The surface that this nanobody covers is helical, with exposed aromatic and aliphatic side chains bordered by charged ones. It belongs to a cytoplasmic protein from Bacillales, and the sequence used may be just one domain of that protein. All structures and binding effects described here are computed, and none has been measured.

Target sequence: MFFSKKQKLRREYDEKLVGLIKGAKQDLDDIQHLEGIADDFELSTIAQKKIAESKYFYLFKEARIRKVLIK

Starting nanobody: QVQLQESGGGLVQPGGSLRLSCAASGDIDEFDIFGWYRQAPGHQRELVAVKFLEVFTSYTESVKGRFTISRDNARKMVYLQMNSLKPEDTAVYYCNAEILRISDGSFHFEDYWGQGTQVTVSS

Here is the predicted structure of the unmutated complex.
């Protein structure tokens, strides 16, 4: 099926957004796993967790806005 | 499949306290966002408190300073501590959880609700 230029740009945006969300979820899982293994909590690990949570929160909000606008 | 179950409701006098609990079951390891909602007879369900991971917490104005949402990720539990209860707080309280899912280049939200627990504030 042929897609219009506008539909192609929307798909490319959604694919990029999905990739960013996937990465943010993976980063959160990785830092949470490391925290469960290591007994010592360095400042860089605490900062990395806060960054990962904030990044995911931002992307979660973007995804919700995207669903409202697309619908 | 996620299921949510509230507990801790009951009858309490004005000025009293209750702690509501919400247990999550099924295959979910992490919820993105938890919330407590309430519905009084003849009213629409309204947001009471919401918590996204450890990064964002919000309350409806009428409960600020009196209610506290918290969670225990290891046990998959969410709590609502309700202090200084008023007759206006009488309602069925519902636990809510939401997950952002990714599949095949797309995303969708999954929204889960408990069955509710009655809170009655009356002398």
């Amino acid at each position: 099926m042929f897609f219009s230029k506008k539909q192609k740009l929307r798909r490319e945006y959604d694919e990029k957004l999905v990739g960013l969300i996937k990465g943010a979820k993976q980063d959160l899982d990785d830092i949470q796993h490391l925290e469960g293994i290591a007994d010592d909590f360095e400042l860089s690990t605490i900062a990395q967790k806060k960054i990962a949570e904030s990044k995911y929160f931002y992307l979660f909000k973007e995804a919700r806005i995207r669903k409202v606008l697309i619908k | 499949q996620v299921q949510l179950q509230e507990s801790g409701g009951g009858l309490v006098q004005p000025g009293g306290s209750l702690r509501l609990s919400c247990a999550a079951s099924g295959d979910i390891d992490e919820f993105d966002i938890f919330g407590w909602y309430r519905q009084a007879p003849g009213h629409q369900r309204e947001l009471v408190a919401v918590k996204f991971l450890e990064v964002f917490t919000s309350y409806t104005e009428s409960v600020k300073g009196r209610f506290t949402i918290s969670r225990d990720n290891a046990r998959k539990m969410v709590y609502l501590q309700m202090n200084s209860l008023k007759p206006e707080d009488t309602a069925v309280y519902y636990c809510n959880a939401e997950i952002l899912r990714i599949s095949d280049g797309s995303f969708h939200f999954e929204d889960y609700w408990g069955q509710g627990t009655q809170v009655t504030v009356s002398s």

Residues are numbered sequentially along each chain, not by an antibody scheme. The target's Y56, F57 and F60 form an aromatic patch, met by the binder's CDR1 and CDR2 loops. CDR3 extends from F60 over the target's L17, I21 and A63 toward the basic R64, R66 and K67. Each step modifies the template, meaning the best design so far.

The first step substitutes L to I at position 53, and predicted binding suffers. In the template, this CDR2 leucine only grazes the target's L28, E53 and Y56, yet the variant cannot be placed on the target with confidence. Isoleucine branches nearer the backbone and may suit the loop less well, but such light contacts do not explain the result. Leucine stays.

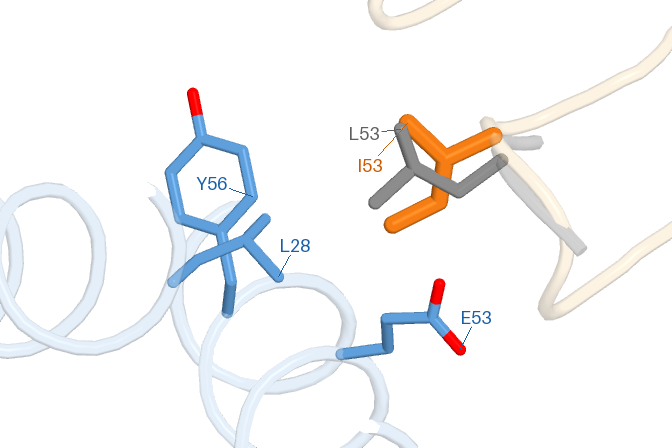
L to I at position 53 beside the target's L28, E53 and Y56, with the old side chain gray, the new one orange and target residues blue. Here and below, any dashes link polar atoms that lie close in one sampled model; only those that persist from model to model count as bonds in the text.

A binder with F to L at position 107 is predicted to be weaker than the template. This CDR3 phenylalanine lies against the target's L17, A63, R66 and K67, with a backbone hydrogen bond to K67. With leucine, no reliable binding mode emerges. A broad ring probably covers this area better than a smaller aliphatic group, and it is retained.

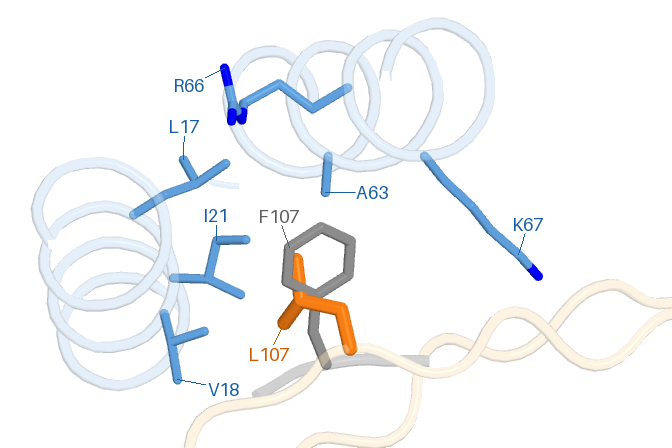
F to L at position 107, with the target's L17, I21, A63, R66 and K67.

With F to Y at position 52, F to K at 56, G to R at 105 and F to N at 109, the binder is expected to bind far less tightly. The three phenylalanines together cover the target's aromatic patch and reach A63, R64 and K67, while G105 merely brushes D14 and V18. The variant's placement is uncertain. Making so much of the binding face more polar is a plausible cause, though no single substitution can be blamed. None is kept.

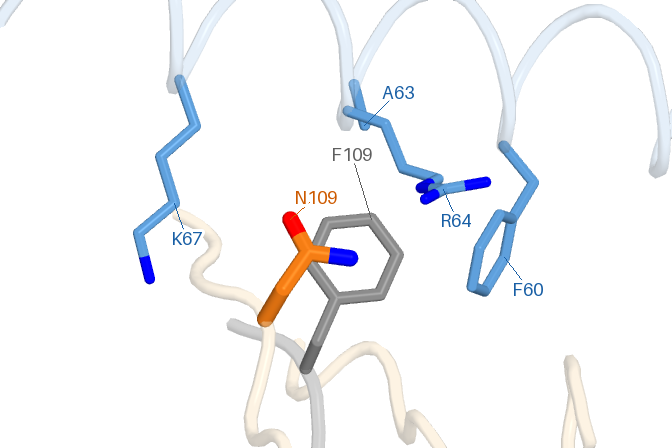
F to N at position 109, with the target's F60, A63, R64 and K67.

The variant with F to D at position 109 alone is dropped, with much worse predicted binding. Aspartate might seem a good partner for the target's R64 and K67, but the model finds no convincing complex. The phenylalanine rests against both of these as well as F60 and A63, which suggests that nonpolar coverage matters more here than complementary charge.

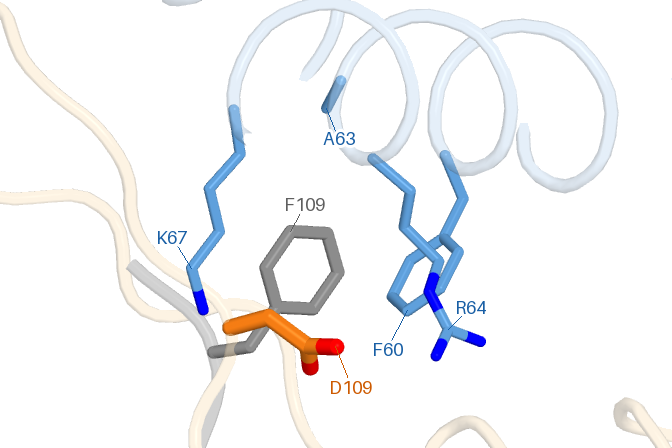
F to D at position 109, with the target's F60, A63, R64 and K67.

In summary, V to T at position 55 is a predicted improvement. The CDR2 valine lies against the target's E53, S54 and F57. Threonine has nearly the same shape but carries a hydroxyl, and it concentrates on E53, hydrogen bonding through both side chain and backbone. The binder's E54 also gains a backbone hydrogen bond to E53, and its F56 settles against S54. Satisfying this polar edge probably accounts for the gain, and the variant becomes the template.

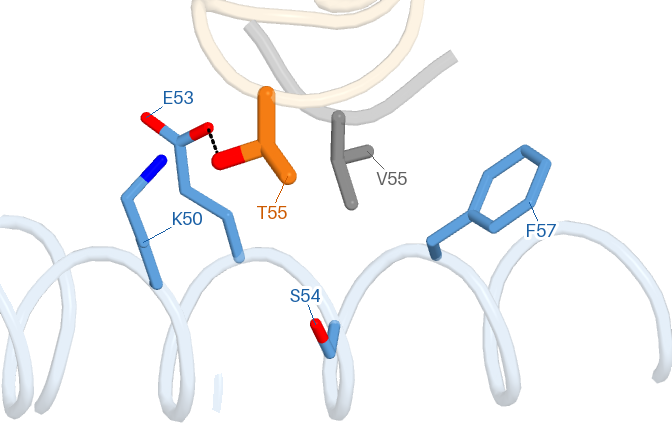
V to T at position 55, with the target's K50, E53, S54 and F57.

As for F to Y at position 52, L to W at 100, G to Y at 105 and F to S at 107, predicted binding suffers badly. The template's L100 fits among the target's I21, F60 and A63, where tryptophan may be too large, and serine removes the ring at 107. These remain conjectures, since the changes come together and yield no dependable structure of the complex. The template stands.

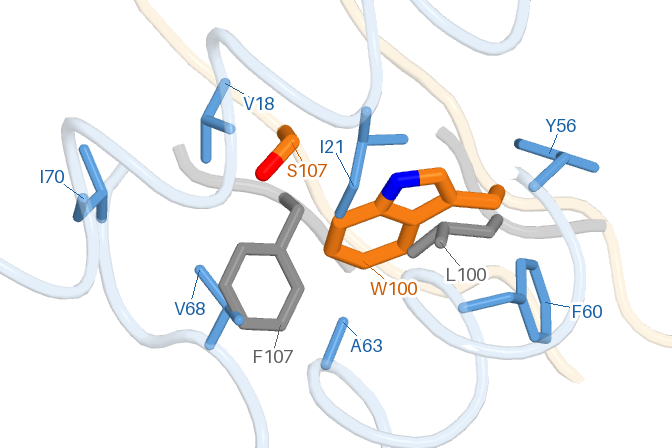
L to W at position 100 and F to S at 107, with target residues including V18, I21, Y56, F60 and A63.

A binder with I to Q at position 33 is predicted to be stronger than the template. The CDR1 isoleucine hardly reaches the target's F60, whereas glutamine rests against it. Although polar at its tip, glutamine is longer and more flexible, which may let it lie along the ring. Q33 is carried forward.

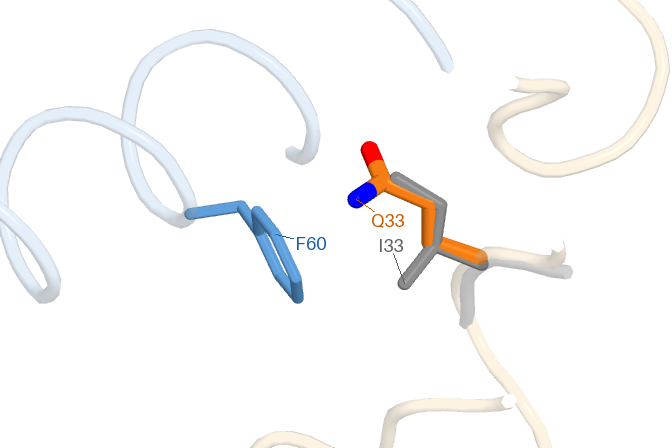
I to Q at position 33, with the target's F60.

With T to L at position 55, I to V at 102, F to P at 107 and F to I at 109, the binder is expected to bind less tightly. Leucine reaches the target's F57 but cannot make the side-chain hydrogen bond to E53, and valine loses touch with K22. Proline picks up I21 while giving up R66 and K67, including the backbone hydrogen bond, and isoleucine also leaves K67. The binder's Q33 slips off F60 as well. The losses appear to outweigh the gains, and the set is discarded.

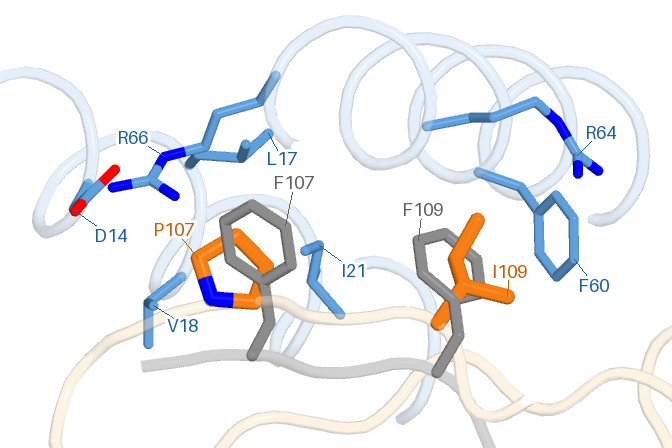
F to P at position 107 and F to I at 109, with target residues including L17, I21, F60, R64 and R66.

The variant with F to L at position 52 is computed to bind worse and is set aside. Phenylalanine in this CDR2 position spans the target's Y56, F57 and F60, but leucine misses Y56. The binder's L53 now contacts Y56 and its E54 forms a salt bridge with K49, though E54 also sits near the like-charged E53. These adjustments apparently cannot replace the ring.

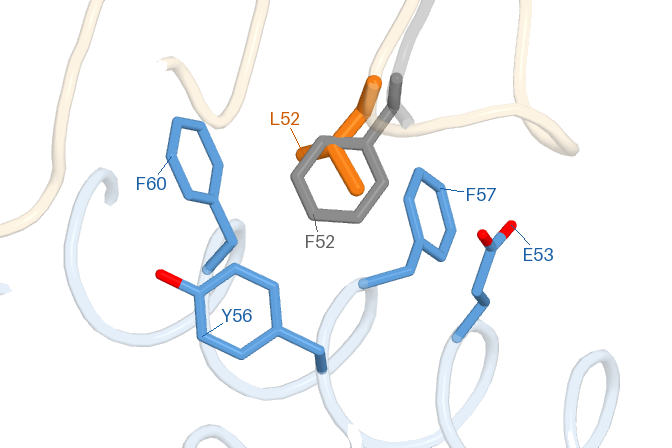
F to L at position 52, with the target's E53, Y56, F57 and F60.

Taken together, L to Y at position 53, I to V at 102, D to G at 104 and F to W at 107 amount to a predicted improvement. Where leucine rests only on the target's E53, tyrosine also covers L28 and Y56. Tryptophan keeps the phenylalanine's contacts, extends to D14 and V18, and adds a hydrogen bond to the backbone of A63, for which its ring NH is suited. Valine preserves the contacts with V18, I21 and K22, and position 104 has no lasting contact in either form.

Elsewhere, the binder's E30 gains a hydrogen bond to Q32, while L100 loses its backbone bond to K25 and F109 leaves K67. The larger aromatics are a likely source of the benefit, but neither is tested alone. All four substitutions enter the template.

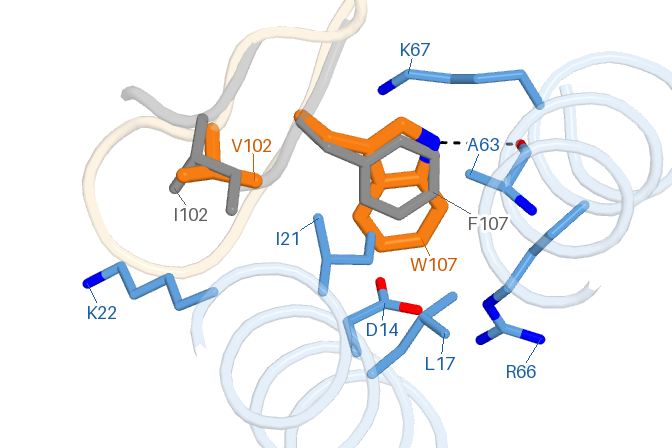
F to W at position 107 and I to V at 102, with target residues including D14, L17, I21, K22, A63 and K67.

In the case of E to A at position 30, Y to L at 53, F to Y at 56 and W to P at 107, predicted binding falls sharply. Alanine loses the hydrogen bond to the target's Q32, and leucine retreats from L28 and Y56. Proline touches L17, V18 and I21 but abandons D14, A63, R66 and K67. New hydrogen bonds, from the binder's Y56 to S54 and from its L100 backbone to K25, seem poor compensation. The template is unchanged.

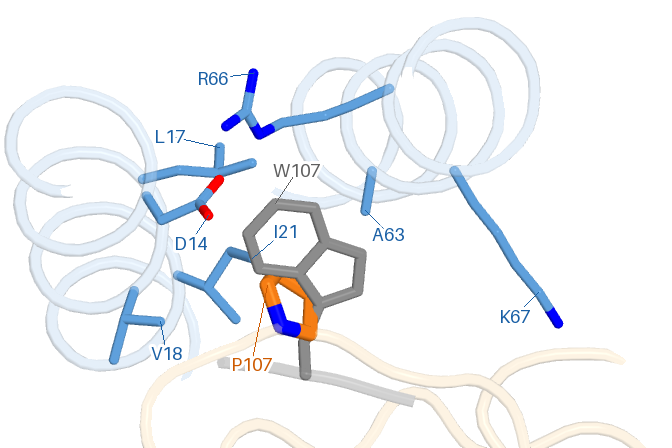
W to P at position 107, with target residues including D14, L17, V18, A63, R66 and K67.

A binder with E to D at position 54 is predicted to be comparable to the template. Either acid in this CDR2 position forms a salt bridge with the target's K49 and a backbone hydrogen bond to E53, while lying close to the negative charge of E53. Side-chain length seems to matter little, and glutamate remains.

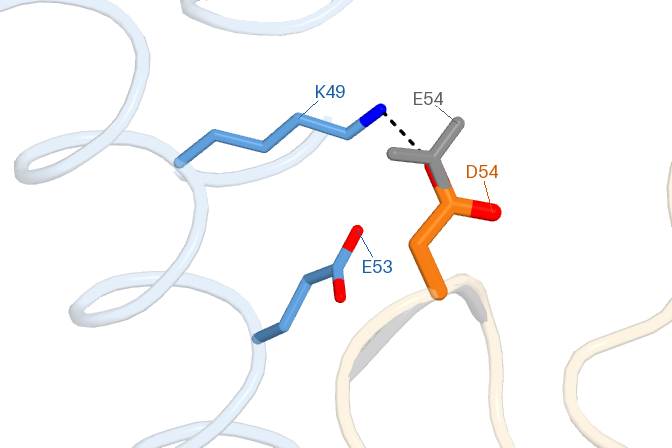
E to D at position 54, with the target's K49 and E53.

With T to V at position 55, F to L at 56, W to P at 107 and F to I at 109, the binder is expected to bind less tightly. Valine regains the target's S54 and F57 but forfeits the side-chain hydrogen bond to E53. Leucine loses S54, isoleucine loses A63, and proline retains only L17 while adding I21. The binder's S106 finds a hydrogen bond to D14, but its E30 loses the one to Q32. Removing three aromatic side chains probably thins the interface too much, and nothing is adopted.

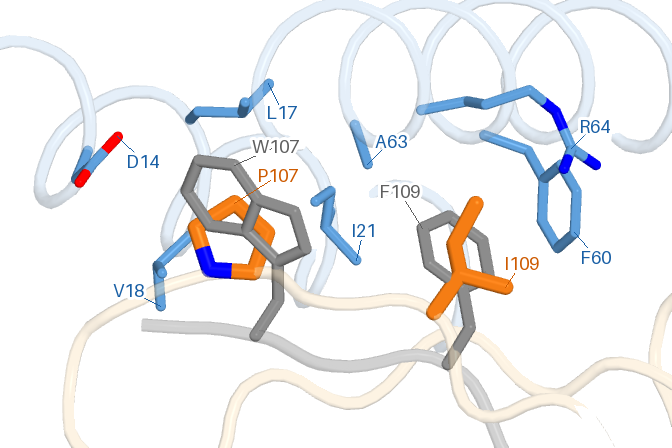
W to P at position 107 and F to I at 109, with target residues including L17, I21, F60, A63 and R64.

The variant with Y to T at position 53, L to Y at 100, V to N at 102 and G to R at 104 is rejected, with far worse predicted binding. Its position on the target is unresolved. Threonine removes the ring that covers the target's L28 and Y56, tyrosine may crowd the space by I21 and F60, and asparagine puts a polar group beside V18 and I21. Any of these could contribute.

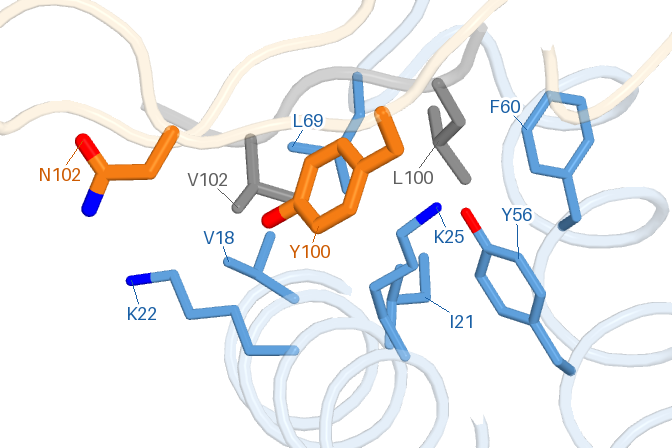
L to Y at position 100 and V to N at 102, with target residues including V18, I21, K22, K25 and F60.

Overall, E to T at position 30, D to W at 32, W to L at 107 and F to M at 109 make a large predicted setback. The template's E30 and D32 hydrogen bond to the target's Q32 and Y56, respectively. The variant replaces both acids along with two CDR3 aromatics, and it has no trustworthy binding mode. Leucine at 107 already fares worse on its own, but its share here is unknown. The template is kept.

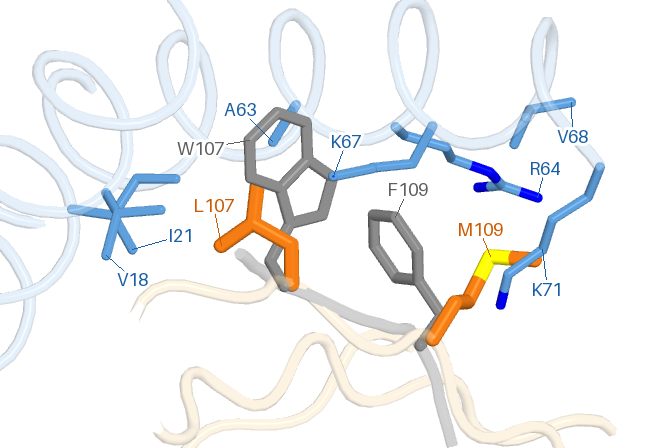
W to L at position 107 and F to M at 109, with target residues including V18, I21, A63, R64 and K67.

Turning to E to V at position 30, D to E at 32, F to Y at 56 and F to L at 109, predicted binding suffers. The longer acid at 32 adds a salt bridge to the target's K25, and tyrosine hydrogen bonds to S54. However, valine only skims Q32, and leucine loses A63. A backbone hydrogen bond to K67 appears at position 109 but disappears at 107. New polar contacts evidently do not guarantee a net gain, and the set is not retained.

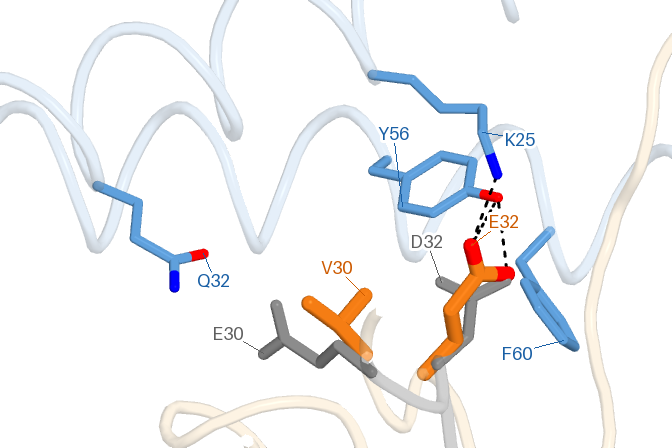
D to E at position 32 and E to V at 30, with the target's K25, Q32, Y56 and F60.

A binder with F to Y at position 56, E to K at 98, S to G at 106 and F to K at 109 is predicted to be much weaker than the template. The binder's E98 forms a salt bridge with the target's R64, and F109 lies against the same arginine. Lysines at both positions would bring positive charge to a basic surface. Repulsion is a reasonable inference, though the complex is too uncertain to show it. The template stays.

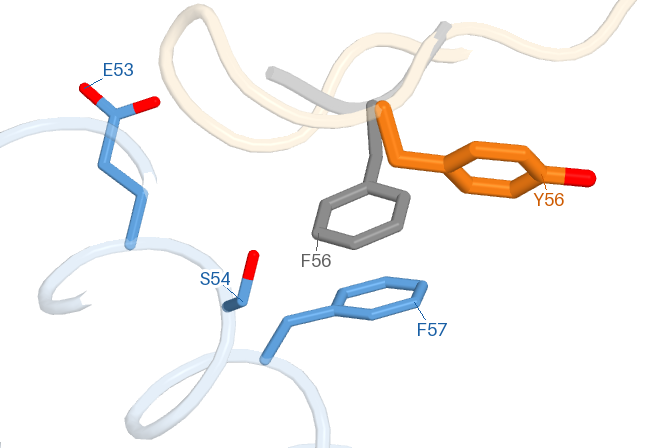
F to Y at position 56, with the variant laid onto the template's pose beside the target's E53, S54 and F57.

With F to I at position 52, the binder is expected to bind far less tightly. Like leucine, isoleucine keeps the target's F57 and F60 but misses Y56, and a new salt bridge from the binder's D32 to K25 does not rescue it. The contacts do not explain why this penalty is so large. Phenylalanine is retained.

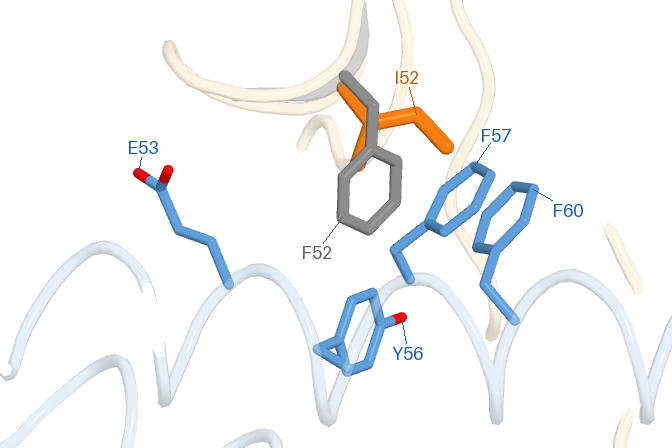
F to I at position 52, with the target's E53, Y56, F57 and F60.

The variant with F to E at position 52 is also dropped, with worse predicted binding. Glutamate contacts only the target's F57, losing Y56 and F60, and the binder's E30 loses its hydrogen bond to Q32. A charge seems ill suited to this patch. Still, the penalty is milder than with isoleucine, so polarity alone cannot explain the outcomes here.

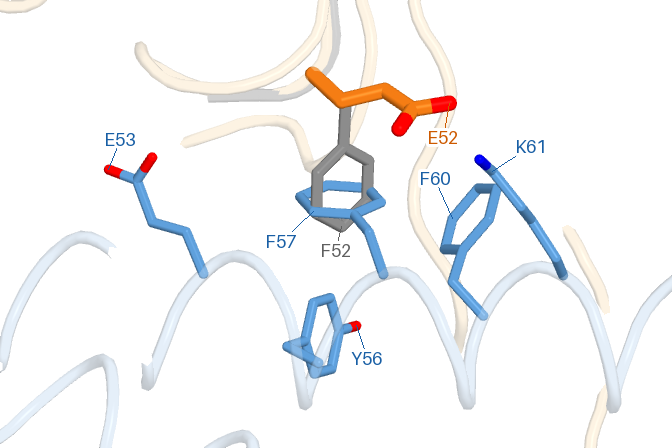
F to E at position 52, with the target's E53, Y56, F57, F60 and K61.

The best design carries I to Q at position 33, L to Y at 53, V to T at 55, I to V at 102, D to G at 104 and F to W at 107. It is predicted to bind far better than the starting nanobody, and its interface is modelled with confidence.

Final nanobody: QVQLQESGGGLVQPGGSLRLSCAASGDIDEFDQFGWYRQAPGHQRELVAVKFYETFTSYTESVKGRFTISRDNARKMVYLQMNSLKPEDTAVYYCNAEILRVSGGSWHFEDYWGQGTQVTVSS

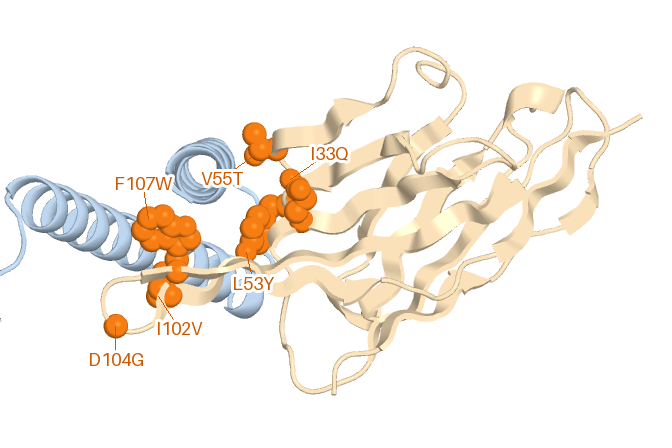
The final complex, with the target pale blue, the binder pale orange and the side chains that differ from the start as orange spheres.

Against this target, the predictions favor broad aromatic coverage edged with hydrogen bonds. The binder's F52 spans the target's Y56, F57 and F60, and every replacement tried alone fares worse. F109 covers F60, A63 and R64, while position 107 favors a large ring, tryptophan in the best design, between L17 and K67. The binder's Y53 and F56 extend the aromatic face, and L100 and V102 supply aliphatic packing around I21, although the evidence for these four comes mostly from combined substitutions.

At the margins, the predictions favor threonine at binder position 55 for the target's E53 and glutamine at 33 against F60. The best design also keeps acids at 30, 32 and 98, facing the target's Q32, Y56 and R64, and either acid serves at 54 opposite K49. The changes to avoid are shrinking the rings at 52, 107 and 109, placing charge at 52 or 109, and, less certainly, enlarging position 100 or reversing the charge at 98.